# Swapping side chains on a nanobody against an archaeal SprT-like protein

A tryptophan sits in a loop of our target, between a glycine and an arginine, offering a broad aromatic surface to an approaching binder. The target is a SprT-like domain-containing protein from a Candidatus Poseidoniales archaeon, possibly just one domain of it, and the binder is a nanobody.

Target sequence: MPRPTPAQHEALLRLREHVVSHMNDLGMLGPGNQELLFNTPLGVLRKNATQRHGVTRWKRHQEGLELLTVDLHPRLLTEEWTDYGTFVMFHEFIHALGWRAHDAEFRSLEARWPNKQAVSQGPLFTNTLRLEQAKWIWYCPSCEGKFPRKRRANGRFQCRGCKVNLLDMPRSSSR

Starting nanobody: QVQLQESGGGLVQPGGSLRLSCAASGTTFSFVAAGWYRQAPGKERELVASIFTSTFTKYAESVEGRFTISRDNVKNTLYLQMNSLKPEDTAMYYCRDHLYESWGQGTQVTVSS

In silico complex, binder last:
Amino acid sequence: MPRPTPAQHEALLRLREHVVSHMNDLGMLGPGNQELLFNTPLGVLRKNATQRHGVTRWKRHQEGLELLTVDLHPRLLTEEWTDYGTFVMFHEFIHALGWRAHDAEFRSLEARWPNKQAVSQGPLFTNTLRLEQAKWIWYCPSCEGKFPRKRRANGRFQCRGCKVNLLDMPRSSSR
Amino acid sequence: QVQLQESGGGLVQPGGSLRLSCAASGTTFSFVAAGWYRQAPGKERELVASIFTSTFTKYAESVEGRFTISRDNVKNTLYLQMNSLKPEDTAMYYCRDHLYESWGQGTQVTVSS
């Protein structure tokens, strides 16, 4: 796993302070939980990840599980993604406190996060990552849909909704 | 491996009370994220009560005000205090630890006149 740079580590620490403060205000932290979260190692995902925005990592021992780290996508550690990055860390901290599955009760806990605009940024963040990593965009001239891909379509694929052939556009290098 | 064992079930008349216990062994990690579930014959297992960090609790609507989930960190035990029991509370009751995703064997609660 990659190590965070000093700047990335500092950003992770700032996000943690914000998250722990909010969790405390929500009444989600009991005795010892705040200290557990502050002692949790923080790290970063590989920059080419697209499917996961954060991960809570456990090591399985014979007699139980050990919390190893909470890792965030390094792209979240930029100013433009601070609000969403904070929510991602909040989500991971629920896991770190022992709720592993995304069941209905996990979603109930997750839904207590106050910044609803931040919560809704997940699909936009995924699309941003895909655009930054794709070599090509398959473009639908009918609905103007843009689908980031590593390879050209070369006329072989259609827009699912419009049933027209997708056109190849080179990926912008400005992102 | 975490082992969970429920106790405290039994036969009780409507309006009565029971206290269920769930003991955990094989770990030093306490019941931080845990819950009680129940399953009546022919029905799906449903959430009864959950506790997160001992300060954040949630109850099924059908039991709110009558049941109380709690834990004892010293005894490493999860509890469900059940008051004002009704026949519809009859079910097998299971505890669950959400970190290890473990279930107990269950304890039967039967409420009948």

Numbering runs sequentially along each chain, without an antibody scheme. Every structure and every change in binding here is a computed prediction, unconfirmed by measurement.

The tryptophan is target W99, and the nanobody surrounds it with A33 from CDR1, S50 and F52 from CDR2, and H98 from CDR3. Each swap is made in the nanobody, and each mutant is compared with the baseline, the best design so far.

## F52->Q and Y100->T

This pair is expected to hurt binding badly. In the baseline, CDR2's F52 nestles among target M28, I94, L97, W99 and L109, while CDR3's Y100 lies against target G64 and L65 and hydrogen-bonds to the L65 backbone.

The mutant cannot be placed reliably on the target. Polar glutamine seems a poor match for such greasy surroundings, and threonine has less reach than tyrosine, but either could be responsible.

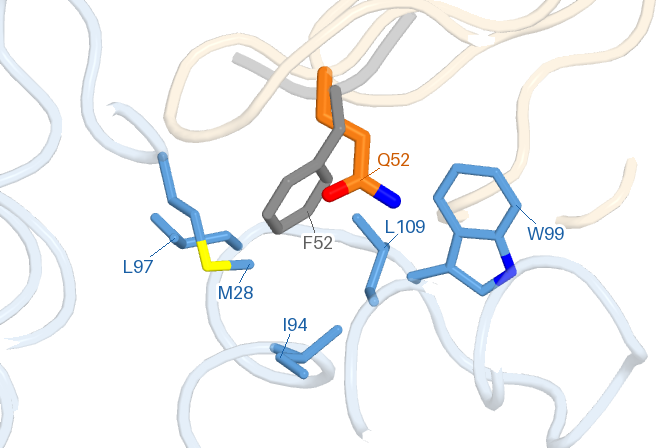
F52->Q laid onto the baseline pose near target M28, L97, W99 and L109, with the old side chain gray, the new one orange and target residues blue. Only one of the repeated predictions is pictured each time, with dashes for its possible hydrogen bonds; the text follows the consensus of the predictions, so the two can differ.

## S54->N and L99->W

Predicted affinity falls steeply. S54, in CDR2, only grazes target G30 and P31. L99, in CDR3, is much more involved: it touches target W58, L65, G98 and R100, with backbone hydrogen bonds to G98 and R100.

No dependable binding mode emerges. A bulky indole might disturb those backbone bonds, though the asparagine's share is unknown. We keep the starting design.

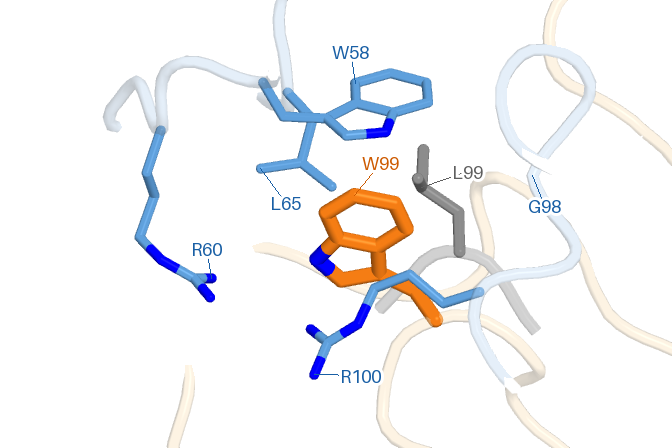
L99->W beside target W58, R60, L65, G98 and R100.

## L99->T

On its own, this swap is predicted to be deleterious. Threonine is shorter and more polar than leucine, so it may cover target W58 and L65 less well in this design. The mutant's placement is too uncertain to check that idea, and the leucine stays.

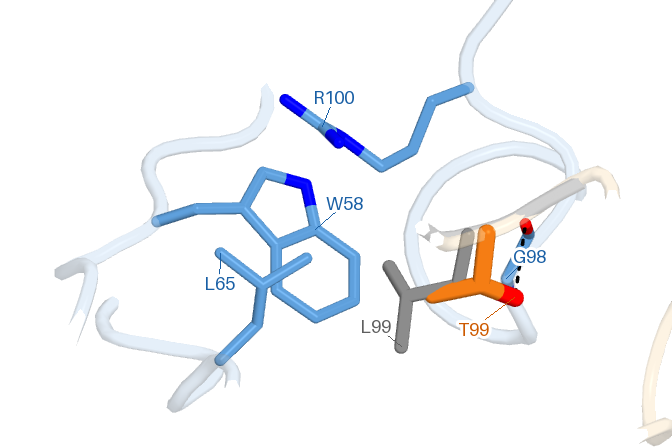
L99->T with target W58, L65, G98 and R100.

## V32->T and S54->I

Together these swaps are predicted to be neutral. CDR1's V32 skims target L97, and threonine does likewise while also brushing N33. Isoleucine at 54 remains as loosely associated with target G30 and P31 as serine was. Neither new side chain finds a real partner, which probably explains the flat result. Neither is adopted.

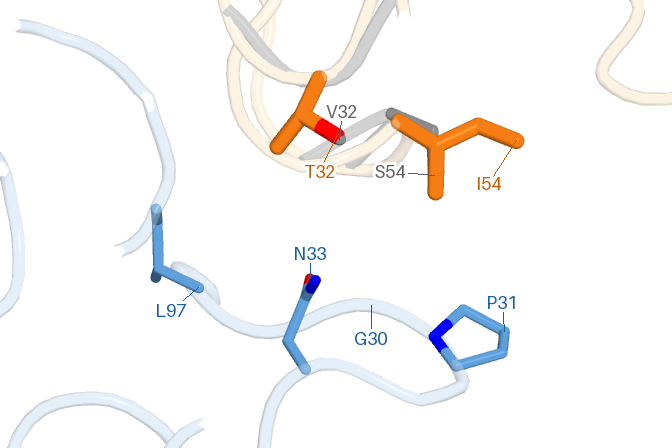
S54->I and V32->T near target G30, P31, N33 and L97.

## F56->Y and Y100->D

These swaps are expected to hurt considerably. CDR2's F56 rests against target L109 and R112, and tyrosine adds a hydroxyl to that ring. Aspartate at 100 replaces the ring beside target L65 with a short, charged group. With no trustworthy model of the complex, we cannot tell which change matters more.

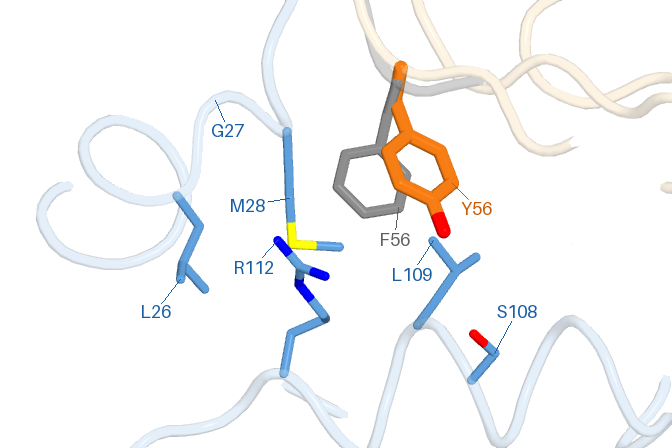
F56->Y laid onto the baseline pose, near target M28, S108, L109 and R112.

## F52->I

Predicted affinity drops sharply, and the nanobody no longer has a well-defined position. Isoleucine is still hydrophobic, so greasiness alone appears insufficient here. The flat phenylalanine ring probably fits against target W99 and its neighbors in a way that a branched chain cannot. F52 stays.

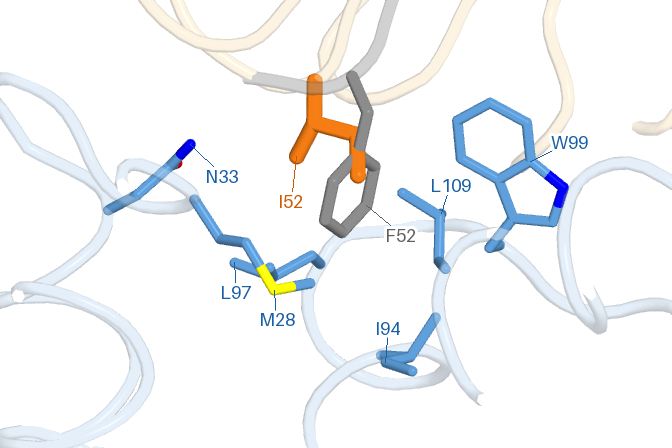
F52->I among target M28, N33, I94, L97, W99 and L109.

## S54->E

This swap is expected to help a great deal. Where serine hardly reached target G30 and P31, glutamate settles against G30, G32 and N33. Its side chain hydrogen-bonds to the backbone of G32 and N33, and its own backbone bonds to N33.

These target residues lie where a loop turns into a helix. The first turn of a helix has unpaired backbone NH groups, and a carboxylate is a natural partner for them. That would also explain why isoleucine offered no apparent benefit. E54 joins the baseline.

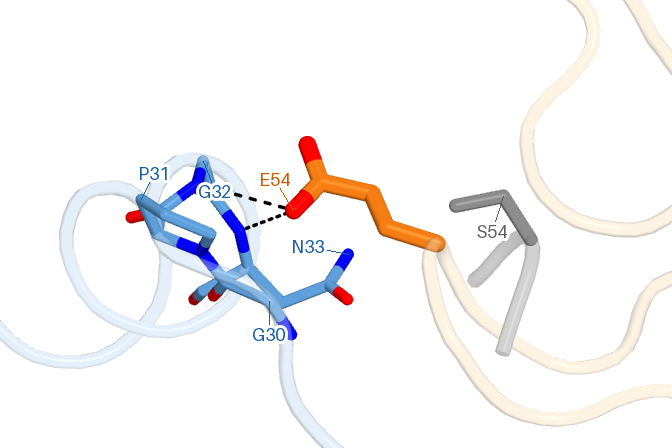
S54->E beside target G30, P31, G32 and N33.

## L99->H

Histidine here is predicted to be strongly deleterious. It puts a rigid, polar ring where leucine fitted between target W58, L65, G98 and R100. The ring may be the wrong shape for that space, although the modelled complex is too uncertain to show a specific clash.

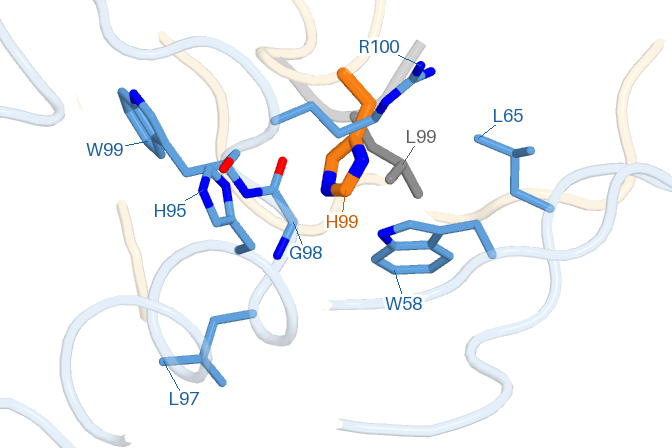
L99->H laid onto the baseline pose, near target W58, L65, G98, W99 and R100.

## L99->V and E101->Q

Predicted affinity falls a long way. Valine shortens the side chain facing target W58 and L65. Glutamine removes the negative charge from CDR3's E101, which lightly touches target R100 and A101. Lost surface and lost attraction to the arginine are both plausible causes, and no reliable pose is available to separate them. Both swaps are dropped.

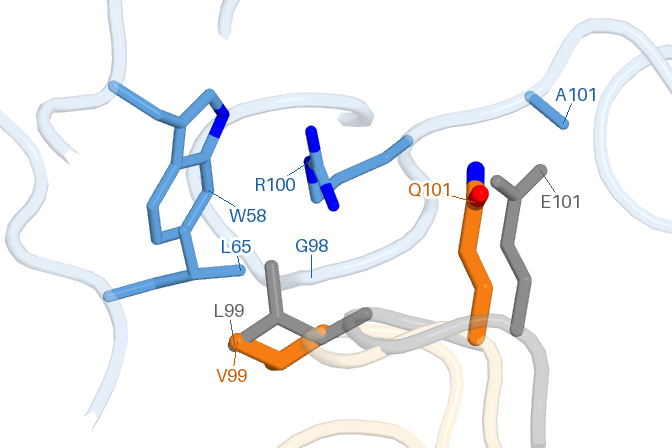
L99->V and E101->Q with target W58, L65, G98, R100 and A101.

## F52->I alongside E54

In the current baseline, this swap is again expected to hurt badly. This time the complex can be inspected. Isoleucine touches target W99 and L109, as phenylalanine does in this baseline, and adds a backbone hydrogen bond to W99. Nanobody S50 and H98 also gain hydrogen bonds to target E105.

Those contacts do not explain the loss. Still, isoleucine has fared poorly in both backgrounds, which suggests that the ring itself matters.

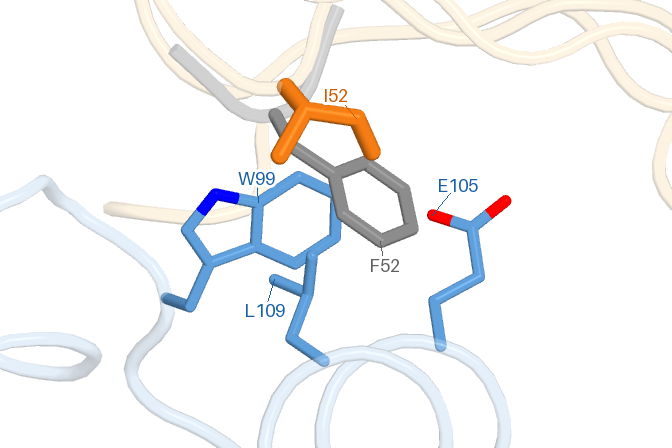
F52->I next to target W99, E105 and L109.

## F56->L and Y100->E

This pair is predicted to be beneficial. Leucine at 56 keeps the contacts that phenylalanine has with target M28 and R112 but lets go of L109. Glutamate at 100 gives up tyrosine's contact with target G64 and its hydrogen bond to L65, yet stays against L65 and forms a salt bridge with R60. Elsewhere, nanobody F52 gains a backbone hydrogen bond to target W99, and T55 bonds to the target M28 backbone.

The salt bridge is an appealing explanation, since glutamate reaches farther than the aspartate tried earlier. Neither was tested alone, however, so credit belongs to the pair. L56 and E100 both enter the baseline.

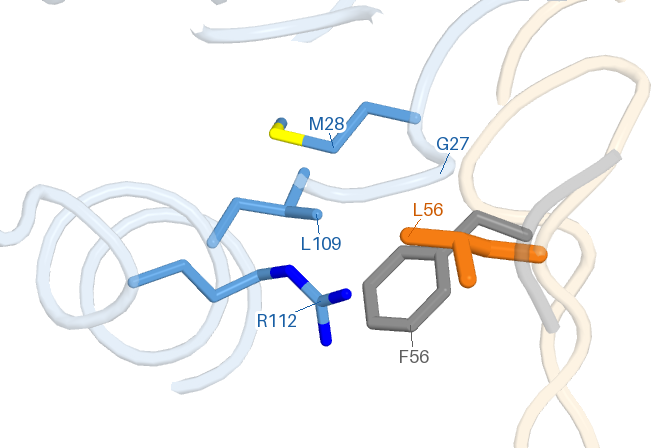
F56->L near target G27, M28, L109 and R112.

## V32->N and E54->Y

Predicted affinity plunges, and the binding mode becomes uncertain. V32 has only glancing contact with target L97 and G98, whereas E54 is hydrogen-bonded to the backbone of target G32 and N33. Tyrosine cannot reproduce a carboxylate's grip there, making it the likelier culprit, though asparagine may contribute. The baseline stands.

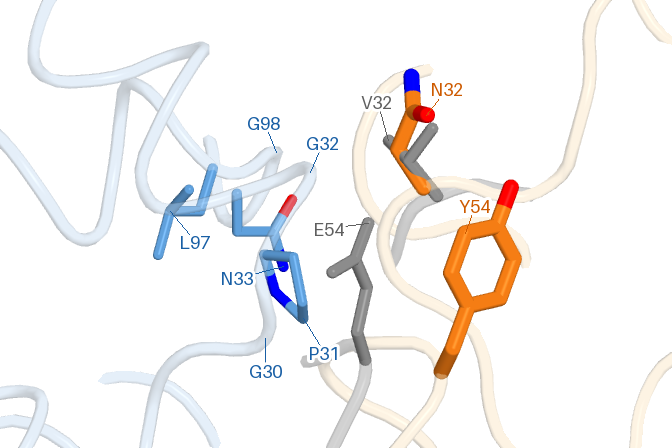
E54->Y and V32->N with target G30, P31, G32, N33, L97 and G98.

## T28->I and L99->T

The combination is expected to help. CDR1's T28 was only just in reach of target E63. Isoleucine lies against H61, E63 and G64 and makes a backbone-to-backbone hydrogen bond with E63. Its nanobody neighbor F29 gains contacts with target L36, W58 and L97.

Threonine at 99 retains leucine's partners and backbone bonds, and adds a side-chain hydrogen bond to the target G98 backbone. Nanobody E100 loses its contact with target L65.

L99->T alone was unfavorable in the starting design, so its value seems to depend on context. Perhaps a closer CDR1 makes up for the smaller side chain, or I28 simply outweighs its cost. Both swaps are carried forward.

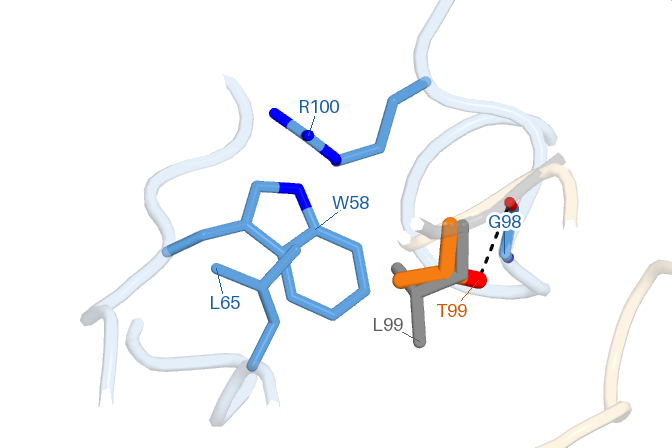
L99->T among target W58, L65, G98 and R100.

## T53->F

This swap is predicted to be highly deleterious. CDR2's T53 sits against target M28 and hydrogen-bonds to its backbone. Phenylalanine removes the hydroxyl and adds considerable bulk right beside nanobody F52 and E54. Either effect could unseat the loop, and the mutant has no convincing pose. T53 stays.

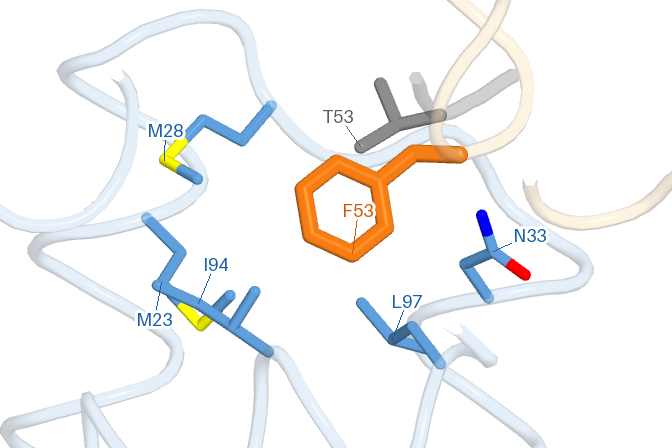
T53->F near target M23, M28, N33, I94 and L97.

## S50->F and T99->W

Predicted affinity falls heavily. Locally, phenylalanine at 50 looks productive: it contacts target W99 and E105, where serine now merely brushes W99. Nanobody F52 also picks up target I94.

Tryptophan at 99 still touches target W58, L65 and G98 and keeps the backbone bond to R100, but loses its hydrogen bonds to G98 and its close fit against R100. In CDR1, I28 loses target H61 and the backbone bond to E63, and F29 loses target L36. The added bulk may be prying CDR1 away, though neither ring can be blamed alone. Both are discarded.

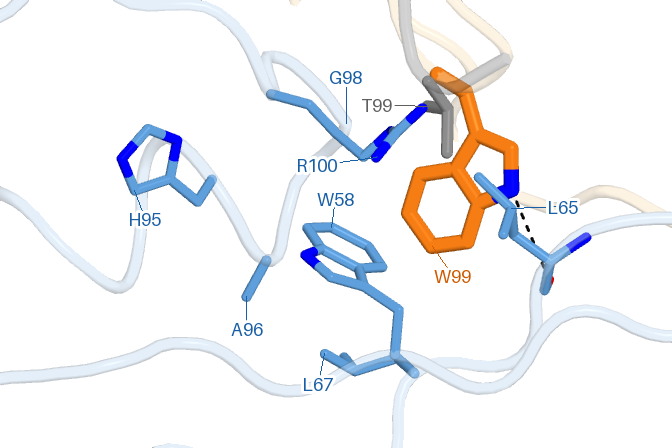
T99->W with target W58, L65, L67, H95, A96, G98 and R100.

## E54->H and H98->F

These swaps are expected to hurt severely. Histidine at 54 removes the carboxylate that binds the backbone of target G32 and N33. H98 lies against target W99 and hydrogen-bonds to D103, a bond that a phenylalanine side chain cannot make. Either loss could matter, and the complex is not modelled reliably enough to decide. The baseline is unchanged.

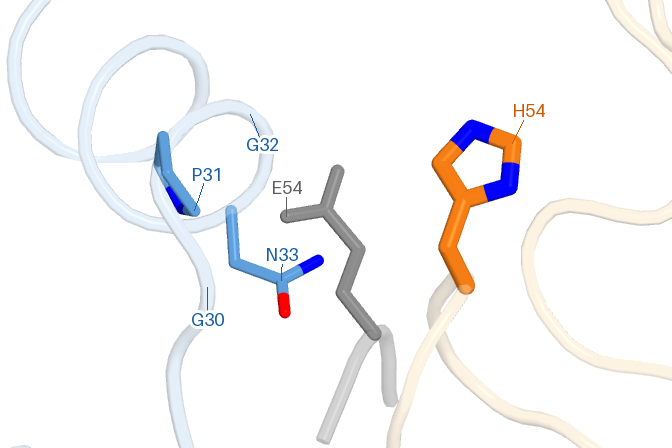
E54->H laid onto the baseline pose beside target G30, P31, G32 and N33.

## The final design

The best design carries T28->I, S54->E, F56->L, L99->T and Y100->E. Its predicted binding is far better than that of the starting nanobody, and its interface is modelled with confidence.

Final nanobody: QVQLQESGGGLVQPGGSLRLSCAASGTIFSFVAAGWYRQAPGKERELVASIFTETLTKYAESVEGRFTISRDNVKNTLYLQMNSLKPEDTAMYYCRDHTEESWGQGTQVTVSS

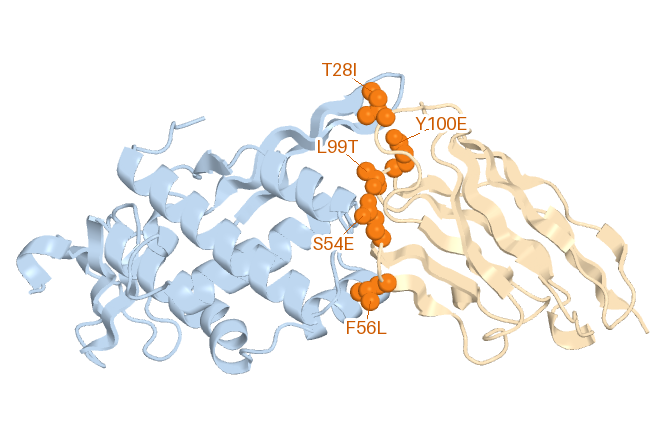
The whole final complex, with the target pale blue, the nanobody pale orange and the side chains that differ from the start as orange spheres.

## What this target wants from a binder

The predictions favor an aromatic center with well-placed polar groups around it. In CDR2, that means phenylalanine at 52 against target W99 and L109, a small hydroxyl side chain at 53 for the target M28 backbone, and glutamate at 54 for the helix start at target G32 and N33. That glutamate is the clearest predicted gain from a single swap.

In CDR3, they favor a compact residue at 99 that preserves the backbone bonds to target G98 and R100: leucine, or threonine in the company of I28. H98 contacts target W99 and D103, while glutamates at 100 and 101 pair with target R60 and R100. Hydrophobic I28, F29 and L56 fill out the edges. The evidence for these positions is less direct, coming from paired swaps or from contacts alone.

The predictions argue against giving up the ring at 52 and against putting rings at 53 or 99. They also disfavor replacing E54, although that was tried only alongside other swaps. Extra contacts are no guarantee, since a mutant can gain them while its predicted affinity falls.